The target was the carrier domain of the nonribosomal peptide synthetase acyN from Ascocoryne sarcoides.

Target sequence: APSNETEATILHVFADLFEIPEADIGVNTSLFEMGVSSIEIIKFKQRIQTELKLKVEIPVITMLTNPTIRGLAGTLETLM

Starting nanobody, numbered sequentially: EVQLVESGGGLVQPGGSLRLSCAASGFTIRVYQMSWVRQAPGKGLEWIGRIRLGDRTDYNPSLKSLVTISRDNSKNTLYLQMNSLRAEDTATYYCARGMSPFGLLDIIPTYPYYWGQGTTVTVSS

All structures and binding effects described here were predicted by computation, and none was measured in an experiment.

## Trial 1: Y32H/F102N

The swaps Y32H/F102N left predicted affinity about level, so the starting nanobody remained the baseline. In CDR1, Y32 had rested against target E33, whereas the smaller histidine only grazed E33 and M34. Position 102 in CDR3 made no lasting contact with either side chain.

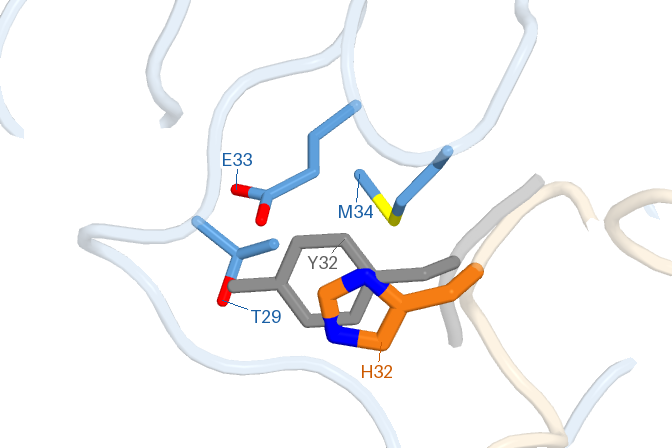
Y32H beside target T29, E33 and M34, with the old side chain gray, the new one orange and target residues blue. Throughout, dashed lines are the polar contacts of just the one model drawn; the discussion ignores those that don't recur across predictions.

## Trial 2: R52P/R97L

R52P/R97L was predicted to weaken binding. R52 in CDR2 had lain against target G35, hydrogen-bonded to its backbone and formed a salt bridge with E40, while R97 in CDR3 had paired with target E33. The variant could not be placed reliably. Losing both positive charges beside these acidic residues was a plausible cause.

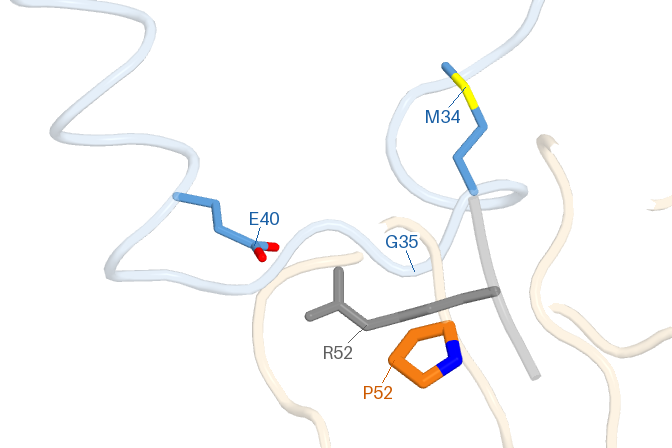
R52P near target M34, G35 and E40.

## Trial 3: R52H/F102Y

R52H/F102Y underperformed the baseline in silico, and its binding position was uncertain. Histidine is shorter than arginine and mostly uncharged, so it probably could not maintain the links to target G35 and E40. Binder F102 had no stable contact to lose, although its swap could still have contributed.

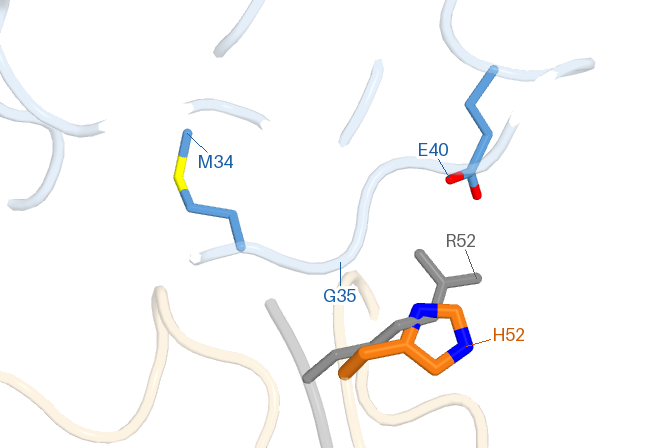
R52H with target M34, G35 and E40.

## Trial 4: V31N/R52K

With V31N/R52K, predicted affinity fell. V31 in CDR1 had packed against target D24, but no dependable complex emerged to show the new contacts. Lysine kept the charge at position 52 without arginine's broad hydrogen-bonding group. All three replacements thus suggested a need for arginine itself, though none was tested alone.

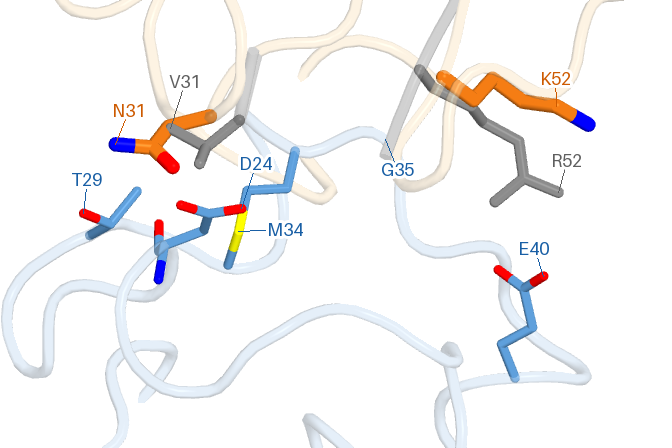
V31N/R52K laid onto the baseline pose, near target D24, T29, G35 and E40.

## Trial 5: L53G/S100G

L53G/S100G performed about as well as the baseline in silico and was not kept. L53 in CDR2 had filled a hydrophobic patch formed by target F14, F18, I20 and M34, whereas glycine merely brushed I20 and D24. Position 100 in CDR3 had no steady contact before or after.

The nanobody shifted, bringing V31 against target I25 and G26 and letting Q33 in CDR1 hydrogen-bond to the backbone of target F32. These gains may have offset the missing leucine.

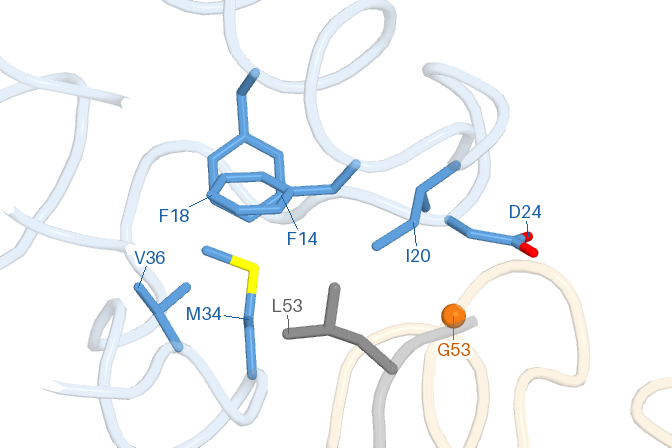
L53G among target F14, F18, I20, D24 and M34.

## Trial 6: L53F/P109I

L53F/P109I gave a better predicted binder and became the baseline. F53 kept the contacts with target F18, I20 and M34 and reached V36 in place of F14. A large nonpolar ring plausibly suited this oily patch. Position 109 in CDR3 made no consistent contact, but removing its proline could have altered the loop, so neither swap could be credited alone.

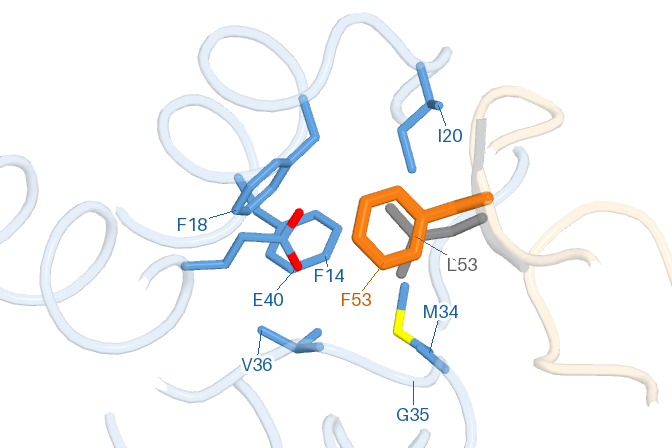
L53F among target F14, F18, I20, M34 and V36.

## Trial 7: Q33W/F53I

Predicted affinity fell sharply with Q33W/F53I. Binder Q33 had sat against target G35 and shared a backbone-to-backbone hydrogen bond with E33. Tryptophan may have crowded this close approach, while isoleucine offered the hydrophobic patch less surface than F53. Without a trustworthy pose for the variant, both explanations remained conjecture.

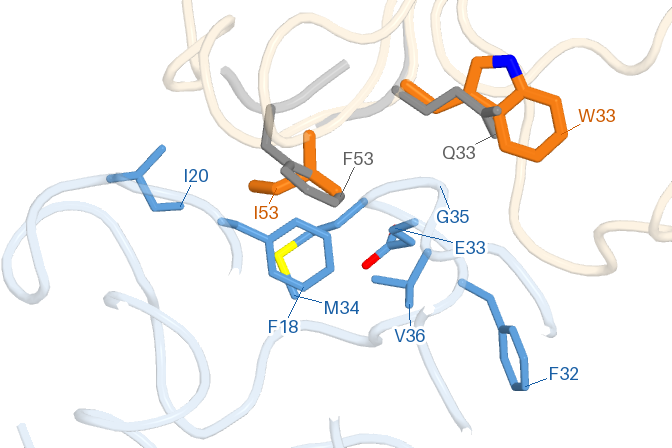
Q33W/F53I near target F18, I20, E33, M34 and G35.

## Trial 8: F53H/R97H

F53H/R97H was a far poorer predicted binder, with no well-defined placement. One histidine put a polar ring where F53 had met the hydrophobic patch. The other replaced the arginine that had paired with target E33, probably sacrificing that salt bridge.

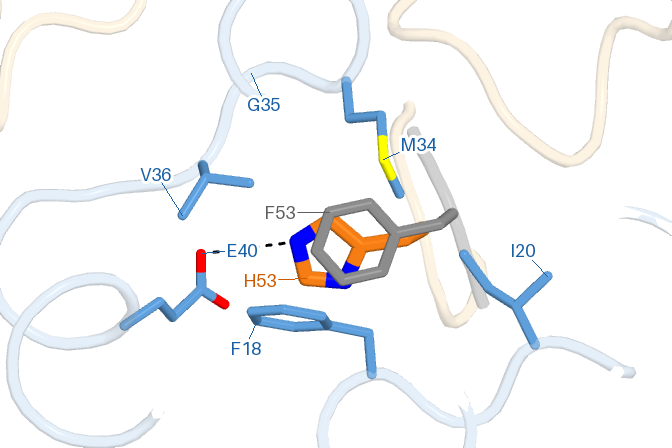
F53H beside target F18, I20, M34 and V36.

## Trial 9: F53V/Y111I

F53V/Y111I underperformed in silico. V53 touched target F14, F18 and M34 and made a backbone hydrogen bond with M34, but gave up I20 and V36. In CDR3, Y111 had leaned on target F32 and E33, whereas isoleucine scarcely reached F32.

Elsewhere, binder R30 gained contacts with target I20 and P21, and binder R56 exchanged its hydrogen bond to the backbone of target F18 for a salt bridge with E40. The new contacts apparently did not repay the losses.

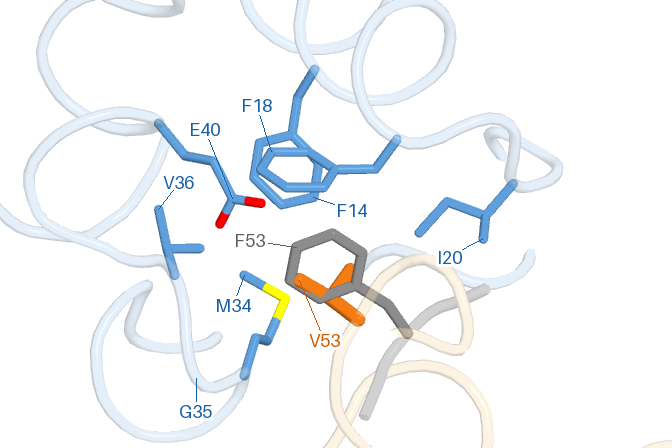
F53V among target F14, F18, I20, M34 and V36.

## Trial 10: G54K/P101L

G54K/P101L was predicted to weaken binding. G54 in CDR2 had only skimmed target I20, and lysine formed a salt bridge with E19. Position 101 in CDR3 held no contact in either form. The nanobody moved, bringing its M99 against target F32 and E33, while R56 again left the target F18 backbone for E40. That rearrangement may have cost more than the salt bridges supplied.

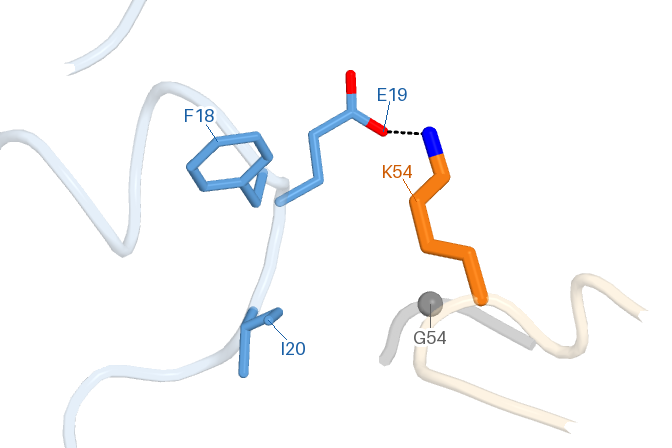
G54K beside target F18, E19 and I20.

## Trial 11: I29F/G103E

Predicted affinity rose with I29F/G103E, and both swaps joined the baseline. Neither position 29 in CDR1 nor 103 in CDR3 touched the target steadily, before or after. Binder V31 nevertheless gained packing against target I25 and T29, as did binder Q33 against target M34. An indirect effect on loop shape was possible, but the contacts did not reveal which swap mattered.

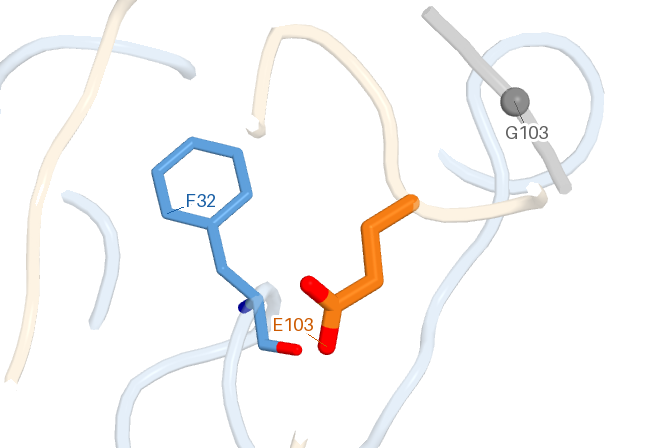
G103E with target F32, the previous binder laid onto the new pose.

## Trial 12: F53Y/G54L

F53Y/G54L underperformed the baseline by a wide margin in silico. F53 had by now reached target F14 as well as F18, I20, M34 and V36. Tyrosine hydrogen-bonded to target E40 but lost F14 and V36, and L54 settled against target E19.

The pose changed, removing the packing of V31 against target I25 and T29 and of R52 against target G35. Accommodating the hydroxyl, the leucine or both probably disturbed the fit.

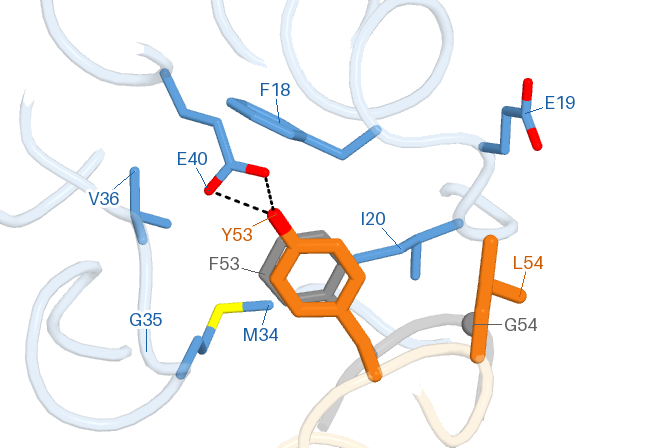
F53Y/G54L near target F18, E19, I20, M34 and E40.

## Trial 13: V31A/F53D

V31A/F53D was predicted to weaken binding greatly, and no credible pose was found. Alanine trimmed a side chain that had contacted target D24, I25 and T29. Aspartate brought a negative charge to the hydrophobic patch, where burying it would likely have been costly.

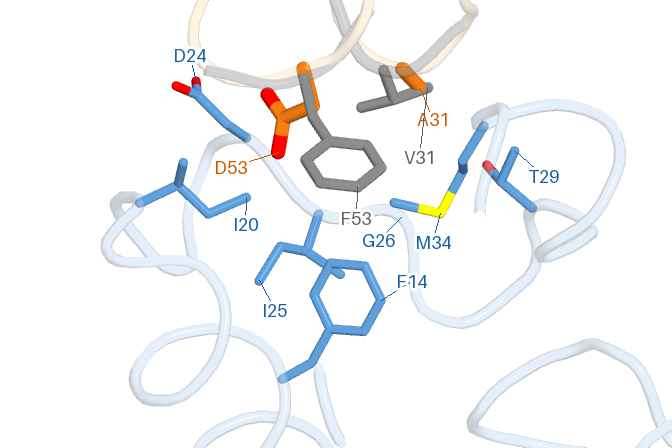
V31A/F53D laid onto the baseline pose, near target F14, I20, D24, I25, T29 and M34.

## Trial 14: D106G/Y111S

D106G/Y111S outperformed the baseline in silico and replaced it. Y111 had packed against target F32 and E33 and hydrogen-bonded to the F32 backbone, while serine kept only the E33 contact. Position 106, also in CDR3, had no persistent contact either way.

Other CDR3 residues gained nonpolar partners: M99 met target F32, L104 met target L64, and L105 met target V60. A flexible glycine, a smaller residue at 111 or both may have let the loop settle onto this helical surface.

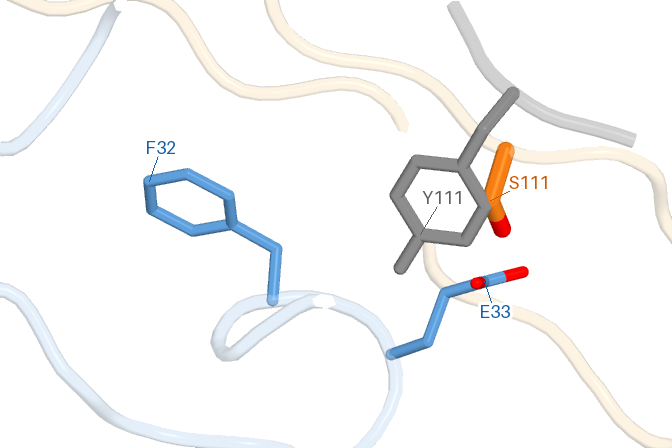
Y111S beside target F32 and E33.

## Trial 15: G54K/F102I

With G54K/F102I, predicted affinity fell steeply. Binder F102 now lay against target F32, and isoleucine preserved that contact. K54 packed against target E19 and formed a salt bridge with it, but F53 lost target F14, and R56 traded the target F18 backbone for E40. The same trade had occurred in trial 10, which cast suspicion on the lysine.

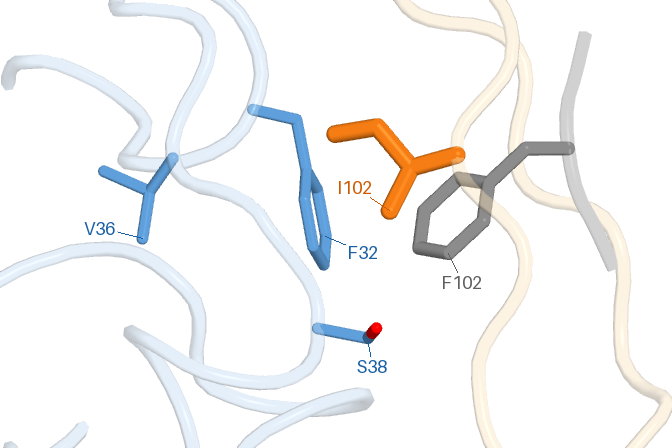
F102I near target F32, V36 and S38.

## Trial 16: Y32R/F102Y

Y32R/F102Y made a much poorer predicted binder. R32 added a salt bridge with target E33 but lost the tyrosine's contact with T29, and Y102 only brushed target F32 and V36. Although binder V31 and F53 gained interactions with target M34, Q33 lost its packing there. Hydrogen bonds from Q33 and R50 to the target backbone at F32 and G35, respectively, also disappeared. These losses seemingly outweighed the new charge pair.

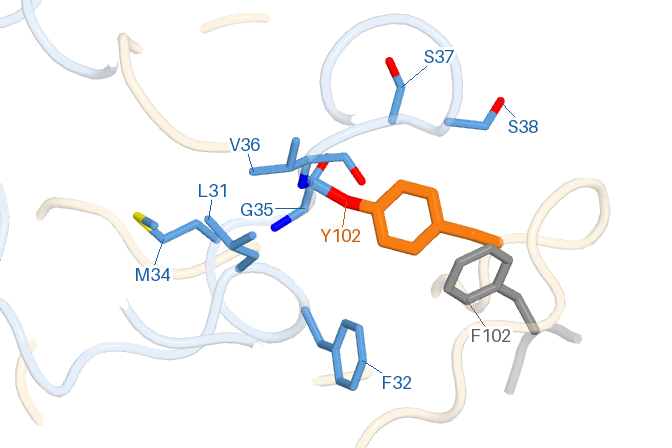
F102Y near target F32, G35, V36 and S38.

## Trial 17: V31M/F102S

V31M/F102S underperformed heavily in silico. M31 retained target D24 and I25 but lost T29, while the small, polar S102 no longer held target F32. Binder R50 lost its hydrogen bond to target G35, and L104 and L105 parted from target L64 and V60, respectively. The F102 ring may have helped support CDR3, although its role was not isolated.

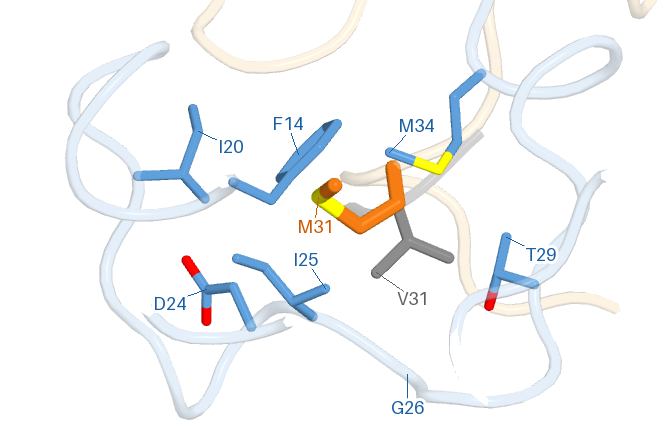
V31M beside target D24, I25 and T29.

## What the target wanted

The best design was that of trial 14, carrying I29F/L53F/G103E/D106G/P109I/Y111S. It was a far better predicted binder than the starting nanobody, with an interface modelled at moderate confidence.

Final sequence: EVQLVESGGGLVQPGGSLRLSCAASGFTFRVYQMSWVRQAPGKGLEWIGRIRFGDRTDYNPSLKSLVTISRDNSKNTLYLQMNSLRAEDTATYYCARGMSPFELLGIIITSPYYWGQGTTVTVSS

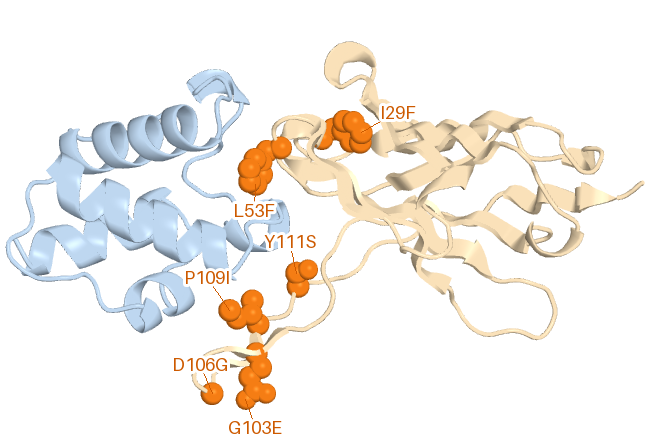
The final complex, with the target pale blue, the binder pale orange and side chains that differ from the start as orange spheres.

The predictions favored phenylalanine at binder position 53, against target F14, F18, I20, M34 and V36. They also favored a nonpolar CDR3 face, with M99, F102, L104, L105, I107 and I109 covering target F32, V60, I61 and L64, accompanied by small residues at 106 and 111.

Around these patches, arginine suited the polar contacts. Binder R30, R52 and R97 paired with target D24, E40 and E33, respectively, while R50 and R52 hydrogen-bonded to the target backbone at G35, and R56 at F18. In CDR1, compact V31 and aromatic Y32 supplied packing, and Q33 held the backbone of target F32 and E33.

Because swaps always came in pairs, preferences at single positions remained inferences. With that caution, the predictions argued against replacing R52 or R97, putting polar side chains at 53, enlarging G54, or changing F102 once it had engaged. New salt bridges were not favored when they came at the expense of existing packing and backbone hydrogen bonds.